# Interface substitutions in a nanobody designed against a Zn-ribbon OB-fold protein

The target was a Zn-ribbon domain-containing OB-fold protein from Actinomycetes.

Target sequence: MDPSPFSGGTMDLRDVPAPDLDDPLFQGYWAGTAKGKLILPRCSGCERMNWPPRAMCPHCRSLKFEWEEHRPSGTLFSWTVVGRATAPGYREVPYTVGIIALDDAPVRLMGTVVGVEPDDIAMDMPLSARFTKAGSSLEFTVVQWGPALSRPVSSI

Starting nanobody, numbered sequentially rather than by an antibody scheme: EVQLVESGGGLVQTGGSLRLSCTASGSISSMIVMGWYRQVPGTQYELVAGIIKAGFIFYEDSVKGRFTISRDNAKNTLYLQMNSLKPEDTGMYYCAGLRAGSSRNSWGQGTQVTVSS

The predicted pose of the binder on its target:
């Protein structure tokens, strides 16, 4: 299993506290990141994506969801540069937190943006996910996003 | 926009080597990521190798250990050294890059690599 295409510029995440890995709303997601995959829930009733996960589909009220793999690629929708080390385990400042619009689904994910200086960041820039080990006593895998080359829409 | 021009393609026997070059009309020092794609006719483009400004490098599994990407900011050139070439490496190779502050990749016209058995 290969990691994301870009692994440079990672933060030290050993002190980041683990999420509730047993939370049934997120279980498929965390199981996916542990395998280097983006696994996201889709409503079985109306086939819409359910992110962030909710126990009942807000569109058709189904209680049934299917977890499916998505490509770890997207574009930067919005971001903020964090200048103070206030979040548990995120000690190195400054760092960037972004909202990433996935390429293959109408889903926006939050995650750190690494491998690019704040002054070089642009809206809609292509990004790819990397799957980075975090935690120490209870290890887990987070998604970080780095600069990428998107596939061309058409030949030149 | 920045123009990228590839060179160095050609016909080579299995086991041979080629070095592709990609020269930019503007400075590559502002390119936050650059890379090489390849396409075999009738297939999707495949990202072969990439390099980000911070020095991080990616290779597709099938070329790892055989291909080496590098950039030389002083010469304004991105390179792909291809060793131990196989017939399945045959295709059109494209240079691509993303400049700081841009949301769109720049692409070259491509250079043909043909590996004969």
């Amino acid at each position: 299993m290969d990691p994301s295409p870009f692994s440079g510029g990672t933060m030290d995440l050993r002190d980041v506290p683990a999420p509730d890995l047993d939370d049934p709303l997120f279980q498929g997601y965390w199981a996916g990141t542990a395998k280097g995959k983006l696994i996201l829930p889709r409503c079985s009733g109306c086939e819409r994506m359910n992110w962030p996960p909710r126990a009942m589909c807000p569109h058709c009220r189904s209680l049934k969801f299917e977890w499916e793999e998505h490509r770890p690629s997207g574009t930067l929708f919005s971001w903020t540069v964090v200048g103070r080390a206030t979040a548990p385990g995120y000690r190195e400042v400054p760092y960037t937190v972004g909202i990433i619009a996935l390429d293959d689904a109408p889903v926006r994910l939050m995650g750190t943006v690494v491998g690019v200086e704040p002054d070089d960041i642009a809206m809609d820039m292509p990004l790819s996910a990397r799957f980075t080990k975090a935690g120490s006593s209870l290890e887990f895998t987070v998604v970080q996003w780095g600069p990428a080359l998107s596939r061309p829409v058409s030949s030149i | 926009e920045v123009q990228l021009v590839e060179s160095g393609g050609g016909l080579v026997q299995t086991g041979g080597s080629l070095r592709l070059s990609c020269t930019a009309s503007g400075s590559i020092s502002s390119m936050i990521v650059m890379g090489w794609y390849r396409q075999v006719p009738g297939t999707q483009y495949e990202l072969v190798a990439g390099i980000i400004k911070a020095g991080f490098i990616f290779y597709e599994d099938s070329v790892k250990g055989r291909f080496t990407i590098s950039r030389d900011n002083a010469k304004n050139t991105l390179y792909l050294q291809m060793n131990s070439l196989k017939p399945e490496d045959t295709g059109m190779y494209y240079c691509a890059g993303l400049r700081a502050g841009s949301s769109r990749n720049s692409w070259g016209q491509g250079t043909q690599v043909t590996v004969s058995s």

All structures were computed, and every outcome came from comparing predicted interfaces rather than from measurement.

## CDR1, CDR2 and the target segment around Leu149

The first round introduced Gly35Asp/Ser102Leu into the nanobody, and the variant ranked far worse than the start, which remained the working design. Gly35 in CDR1 had grazed target Leu149, while Ser102 in CDR3 had lain lightly against target Ala122 and Met125. The variant could not be placed reliably on the target. A carboxylate beside a leucine may have been costly to bury, although neither substitution was tested alone.

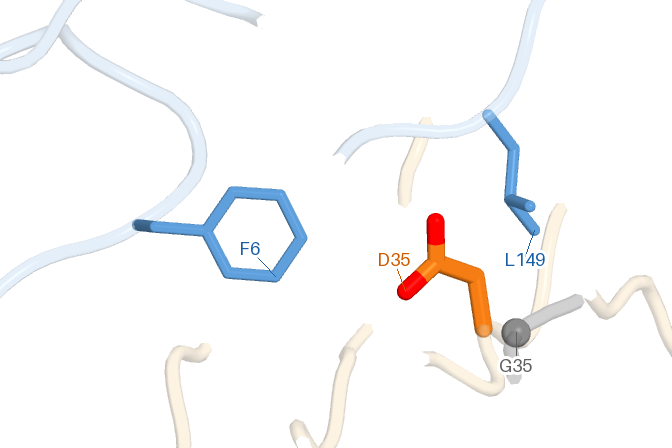
Gly35Asp is shown with target Phe6 and Leu149, with the old side chain in gray, the new one in orange and target residues in blue. Only one of the repeated predictions is pictured each time, with dashes for its possible hydrogen bonds; the text goes by what most predictions agree on, which may be fewer bonds.

Phe58Val/Leu98Met scored below the working design and was discarded. Binder Phe58 had rested on target Pro5, and binder Leu98 on target Pro126. Both substitutions kept hydrophobic character while changing shape, but the modelled complex was too uncertain to show which, if either, had lost its fit against proline.

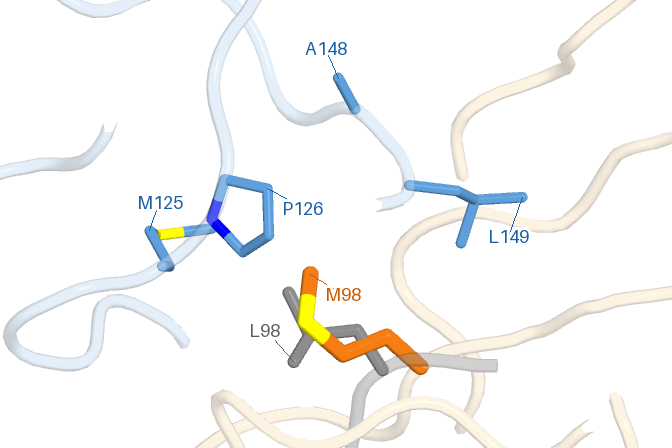
Leu98Met is shown with target Met125, Pro126, Ala148 and Leu149.

Ile52Phe/Ile57Leu, both in CDR2, left the ranking essentially unchanged and was not retained. Binder residue 52 exchanged target Phe6 for Pro147, while residue 57 had no persistent partner in either form. Binder Tyr45 and Trp107 gained contact with target Arg151, but Tyr45 left target Pro152, and hydrogen bonds were lost from binder Gln44 to target Arg151 and from binder Gly101 to target Asp120. Gains and losses may have cancelled.

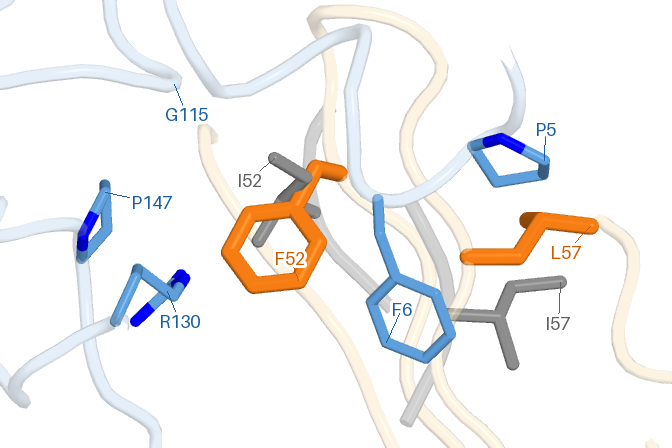
Ile52Phe/Ile57Leu is shown with target Pro5, Phe6, Gly115, Arg130 and Pro147.

With Gly35Trp/Ile57Tyr/Ser103Gly, computed binding fell sharply, and the starting design was kept. Binder Ser103 had contacted Asp124 on a target strand, whereas Ile57 had made no lasting contact. No dependable arrangement emerged for the variant. Tryptophan may have been too large for the glycine site near target Leu149, but removal of the serine side chain could also have contributed.

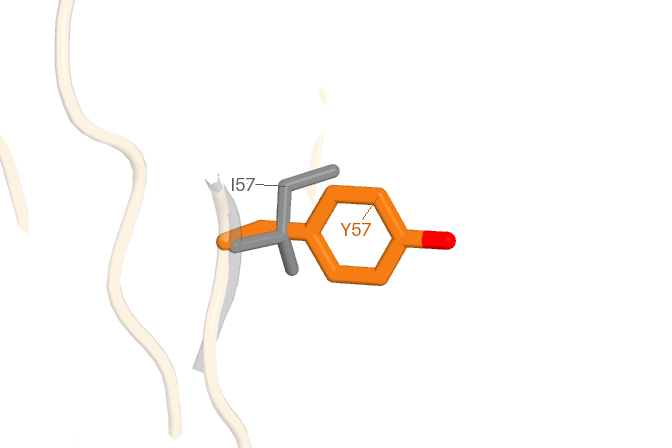
Ile57Tyr is laid onto the earlier design's pose, with no target residue close enough to be drawn.

Ile52Val/Ala54Phe/Leu98Ile ranked far better and became the working design. Binder Ala54 had lacked a steady partner, but the phenylalanine reached target loop residues Phe6, Ser7, Gly8 and Glu117. Binder residue 52 moved from target Phe6 to Pro147, and Ile98 kept target Pro126 while adding Leu149.

Elsewhere, binder Phe56 gained target Arg130 and binder Ser103 gained target Met125, although target Leu149 lost its backbone hydrogen bond with binder Tyr37 and its contact with binder Asn105. A ring spanning neighbouring loops and fuller hydrophobic packing at position 98 were both plausible sources of the gain, which belonged to the substitutions jointly.

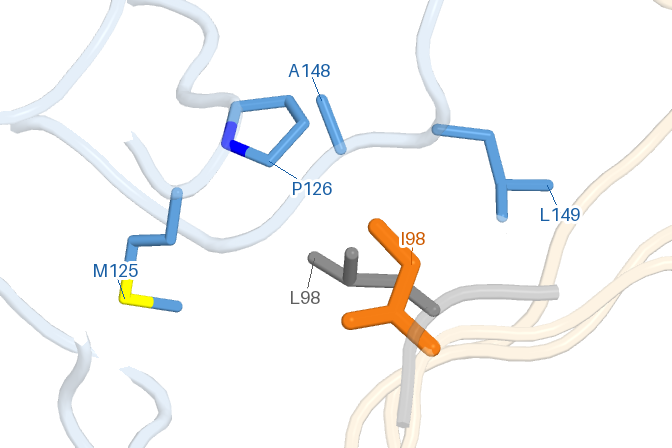
Leu98Ile is shown beside target Met125, Pro126, Ala148 and Leu149.

## The target loops around Ser7 and Glu117, and the Asp120 patch

Phe54Leu/Gly97Leu was predicted to destabilize the complex and was set aside. Binder Leu54 lay against target Gly115, Val116 and Glu117 but no longer reached the stretch from Phe6 to Gly8. Binder residue 97 only brushed target Leu149, whether glycine or leucine. The contacts thus suggested that the smaller side chain at 54 could not span both loops.

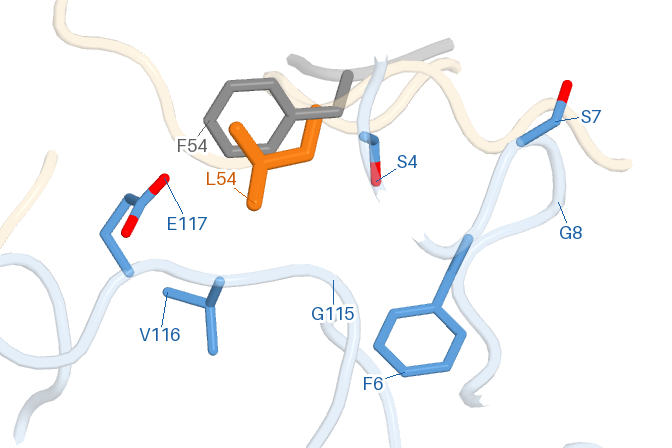
Phe54Leu is shown with target Phe6, Ser7, Gly8, Gly115, Val116 and Glu117.

The next round, Ile32Phe/Ser102Ile, scored far below the working design. Binder Ile32 had sat against target Val116 and the helical Asp120, with binder Ser102 at the fringe of target Ala122 and Met125. Both substitutions added bulk near this patch, so crowding was a possible cause, but there was no trustworthy model of the complex to confirm it.

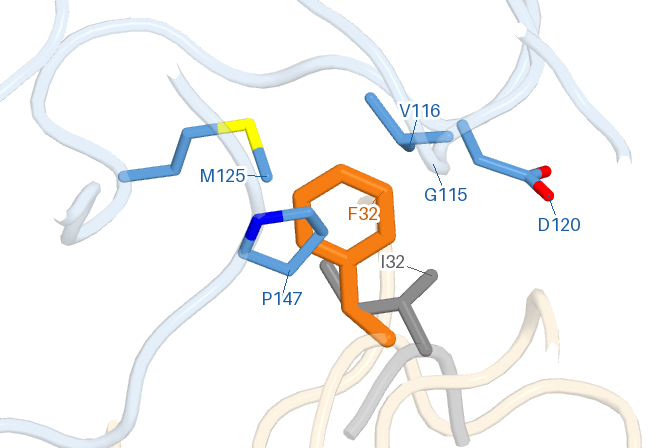
Ile32Phe is laid onto the earlier design's pose beside target Gly115, Val116, Asp120, Met125 and Pro147.

Val52Ile/Phe54Leu/Gly97Pro was predicted to be very harmful and was not kept. It altered the binder residues touching target Pro147 and the loops around target Ser7 and Glu117, and left the binding orientation unresolved. Proline restricts the backbone and lacks an amide hydrogen, so it may also have distorted the base of CDR3 near target Leu149.

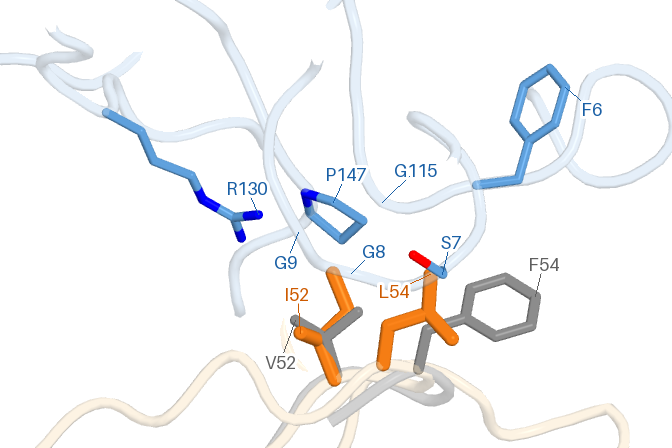
Val52Ile/Phe54Leu is laid onto the earlier design's pose near target Phe6, Ser7, Gly8, Gly115, Arg130 and Pro147.

Computed binding dropped steeply with Met34Trp/Phe54Asn/Gly101Tyr, and the working design stood. Binder Asn54 only skimmed target Gly8, Gly9 and Gly115, in place of the broad contact made by the ring. The main-chain hydrogen bond between binder Gly101 and target Asp120 gave way to a bond from Tyr101 to the backbone of target Asp119. Binder residue 34 lost its slight touch on target Leu149, and binder Ser103 left target Met125. The new hydrogen bond apparently did not repay these losses.

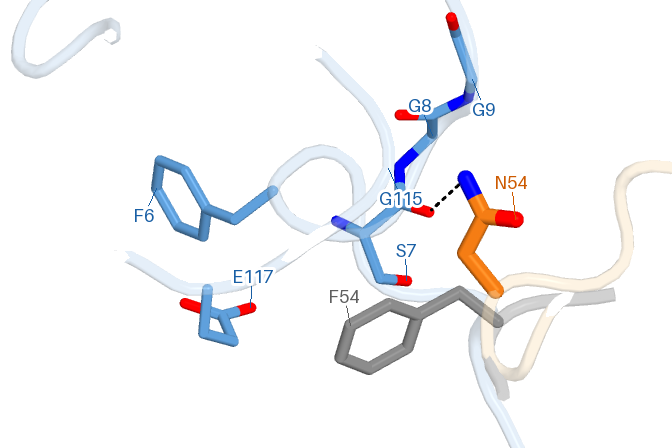
Phe54Asn is shown with target Phe6, Ser7, Gly8, Gly9, Gly115 and Glu117.

Phe54Arg/Ile98Leu ranked far worse than the working design. Binder Arg54 formed a salt bridge with target Glu117 but gave up the ring's packing, and Leu98 held target Pro126 without Leu149. The nanobody shifted: its Val33 and Val52 left target Pro147 and its Ser103 left target Met125, while its Ala96 settled onto target Leu149. A charge pair, which must compete with water, seemed a poor exchange for this much packing.

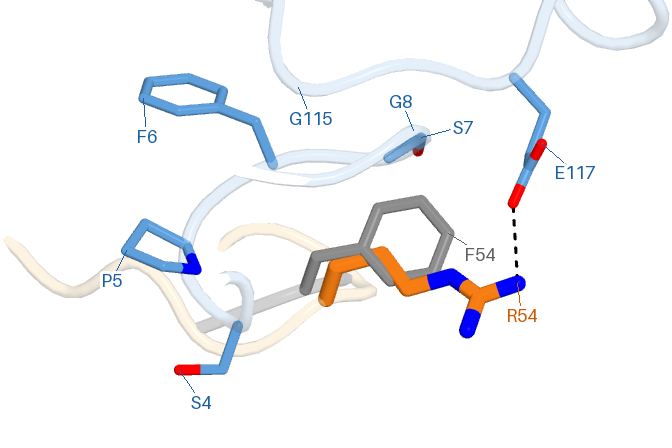
Phe54Arg is shown with target Phe6, Ser7, Gly8, Gly115 and Glu117.

Ile32Glu/Phe54Trp was predicted to destabilize the complex severely and was dropped. The variant had no credible docked position, so only the earlier contacts offered clues. Glutamate would have brought negative charge to a site facing target Val116 and the acidic Asp120, and tryptophan may have outgrown the space between target Ser7 and Glu117.

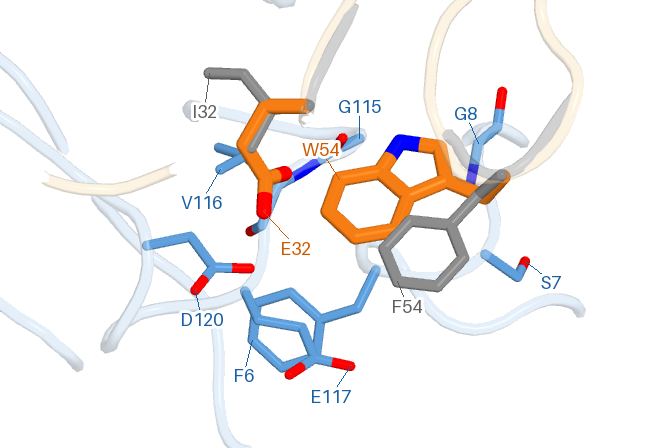
Ile32Glu/Phe54Trp is laid onto the earlier design's pose with target Phe6, Ser7, Val116, Glu117 and Asp120.

Gly35Met/Ser102Tyr scored far below the working design. The original binder residues had made only glancing contact, Gly35 with target Leu149 and Ser102 with target Ala122 and Met125, and the variant's placement was uncertain. Every enlargement at either position had now accompanied a large decline, suggesting that light contact did not imply spare room, though neither position was varied alone.

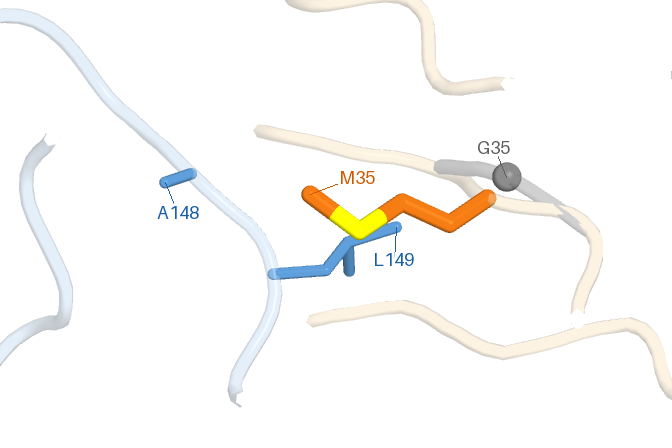
Gly35Met is laid onto the earlier design's pose next to target Ala148 and Leu149.

## The Asp120 patch and the target strands around Arg130

Ile32Val/Phe58Val raised computed binding and was carried forward. Binder Val32 kept target Asp120 but lost Val116. Binder Phe58 had by then only grazed target Pro147 and Leu149, and valine there made no steady contact. These contacts did not explain the improvement. Phe58Val had also appeared in the lower-ranked second round, so either its companion substitution or the surrounding design presumably mattered.

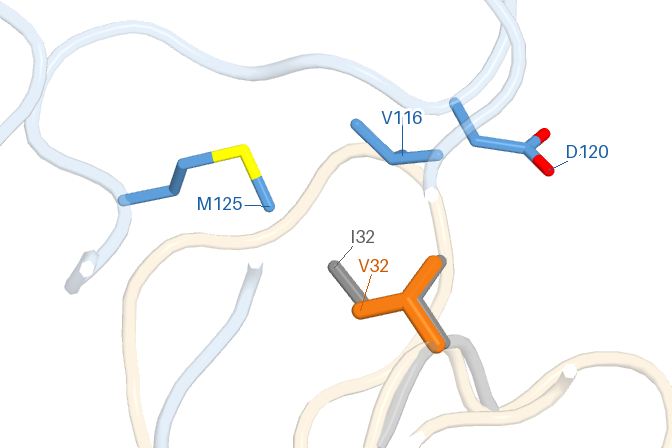
Ile32Val is shown with target Val116, Asp120 and Met125.

Phe56Trp/Ala96Gly was predicted to be helpful and entered the working design. Where binder Phe56 had touched only target Arg130, tryptophan also covered Val114 and the strand residues Ala129, Trp145 and Gly146. Binder residue 96 stayed marginal to target Leu149. Binder Val32 gained target Val116 and Pro147, and binder Tyr37 traded a hydrogen bond to the backbone of target Ser150 for one to Leu149, while binder Val33 and Leu47 lost contact with that leucine. The broader indole surface offered a likely explanation, but its effect was not separated from that of the glycine.

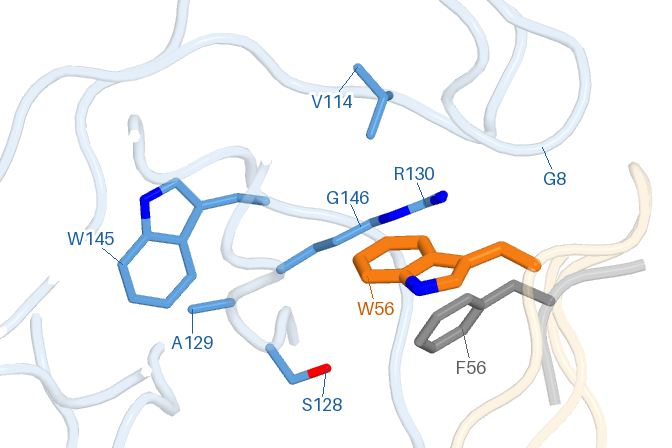
Phe56Trp is shown with target Val114, Ala129, Arg130, Trp145 and Gly146.

Val32Tyr/Ala96's successor substitution, Gly96Met, together ranked far worse and were rejected. Binder Val32 had nestled among target Val116, Asp120 and Pro147, and binder Gly96 had lain just within reach of target Leu149. No reliable complex was obtained. As with phenylalanine earlier, an aromatic ring may have overfilled position 32, although methionine added considerable bulk of its own.

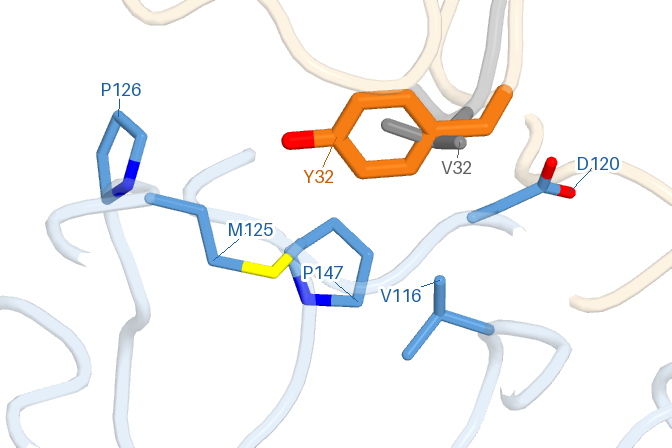
Val32Tyr is laid onto the earlier design's pose among target Val116, Asp120, Met125, Pro126 and Pro147.

Phe54Leu/Gly96Lys lowered computed binding greatly and was not adopted. Binder Phe54 had by now lain on target Ser7, Gly115 and Glu117, and leucine exchanged Ser7 for Val116. Binder Lys96 leaned on target Leu149 and hydrogen-bonded to the backbone of Ser150. Binder Val33, Trp56 and Asn105 also gained interactions, but Val32 lost target Pro147, and Tyr37 lost both its packing on target Ser150 and its bond to the Arg151 backbone. The added contacts appeared to be worth less than those displaced.

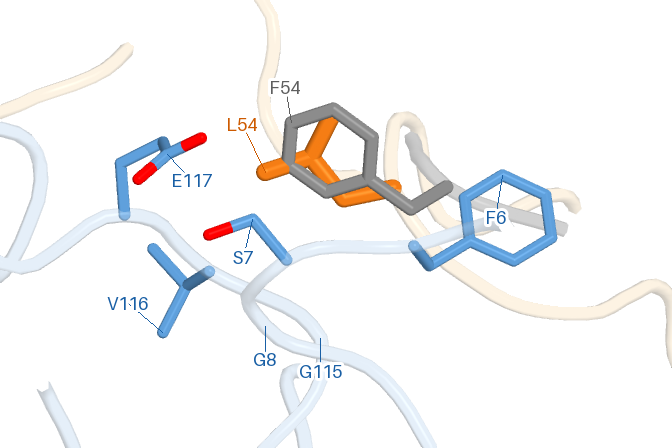
Phe54Leu is shown near target Phe6, Ser7, Gly8, Gly115, Val116 and Glu117.

Trp56Tyr/Asn105Arg was predicted to be very harmful, leaving the working design unchanged. Binder Trp56 had covered the target strands around Arg130 and Trp145, and binder Asn105 had hydrogen-bonded to the backbone of target Ser150. The variant could not be positioned with confidence. A smaller ring may have covered less surface, and arginine may have been too long to preserve the hydrogen bond.

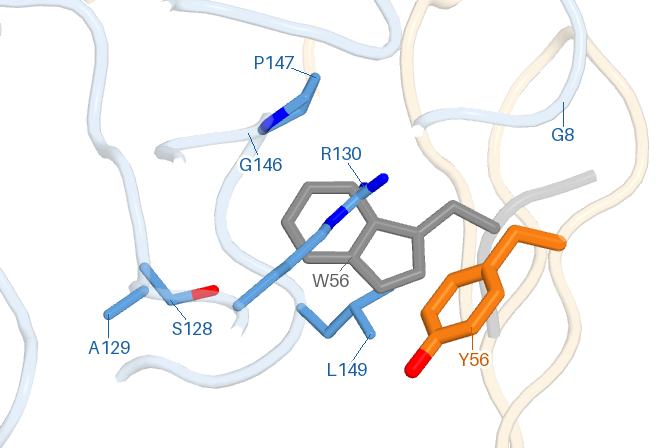
Trp56Tyr is laid onto the earlier design's pose with target Ser128, Ala129, Arg130, Gly146 and Pro147.

## The assembled interface

The best design was that of the fourteenth round, carrying Ile32Val/Ile52Val/Ala54Phe/Phe56Trp/Phe58Val/Ala96Gly/Leu98Ile. It ranked far better than the start, and its interface was predicted with confidence.

Final sequence: EVQLVESGGGLVQTGGSLRLSCTASGSISSMVVMGWYRQVPGTQYELVAGIVKFGWIVYEDSVKGRFTISRDNAKNTLYLQMNSLKPEDTGMYYCGGIRAGSSRNSWGQGTQVTVSS

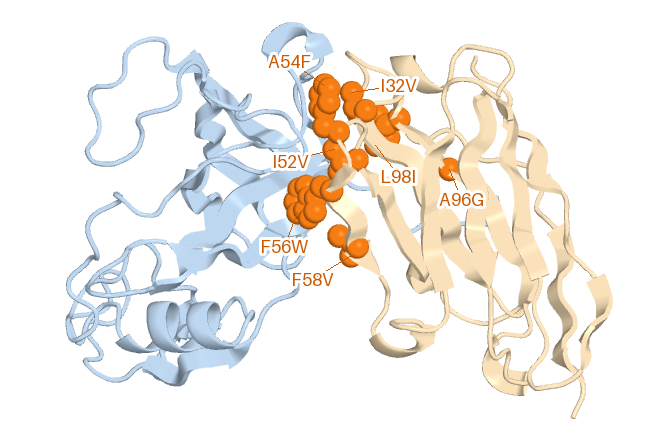
The final complex is shown with the target in pale blue, the binder in pale orange and side chains that differ from the start as orange spheres.

The predictions favored aromatic side chains in CDR2: phenylalanine at binder position 54, bridging target Ser7, Gly115 and Glu117, and tryptophan at 56, spread across the target strands at Arg130 and Trp145. Nearby they favored compact, branched hydrophobic residues, with binder Val32, Val33 and Val52 around target Pro147 and binder Ile98 against target Pro126 and Leu149. The best design also retained hydrogen bonds from binder Gly101 and Asn105 to the backbones of target Asp120 and Ser150, respectively. Its framework aromatics Tyr37, Tyr45, Tyr94 and Trp107 lined the target's tail between Leu149 and Ile156.

The predictions disfavored variants that replaced binder Phe54, put an aromatic or acidic residue at 32, or enlarged the small residues at 35, 96, 97, 101 or 102. Because substitutions were always made in combination, each positional preference remained an inference. Overall, the models favored aromatic coverage supported by compact neighbours, and a new salt bridge or hydrogen bond did not rescue variants that had lost such packing.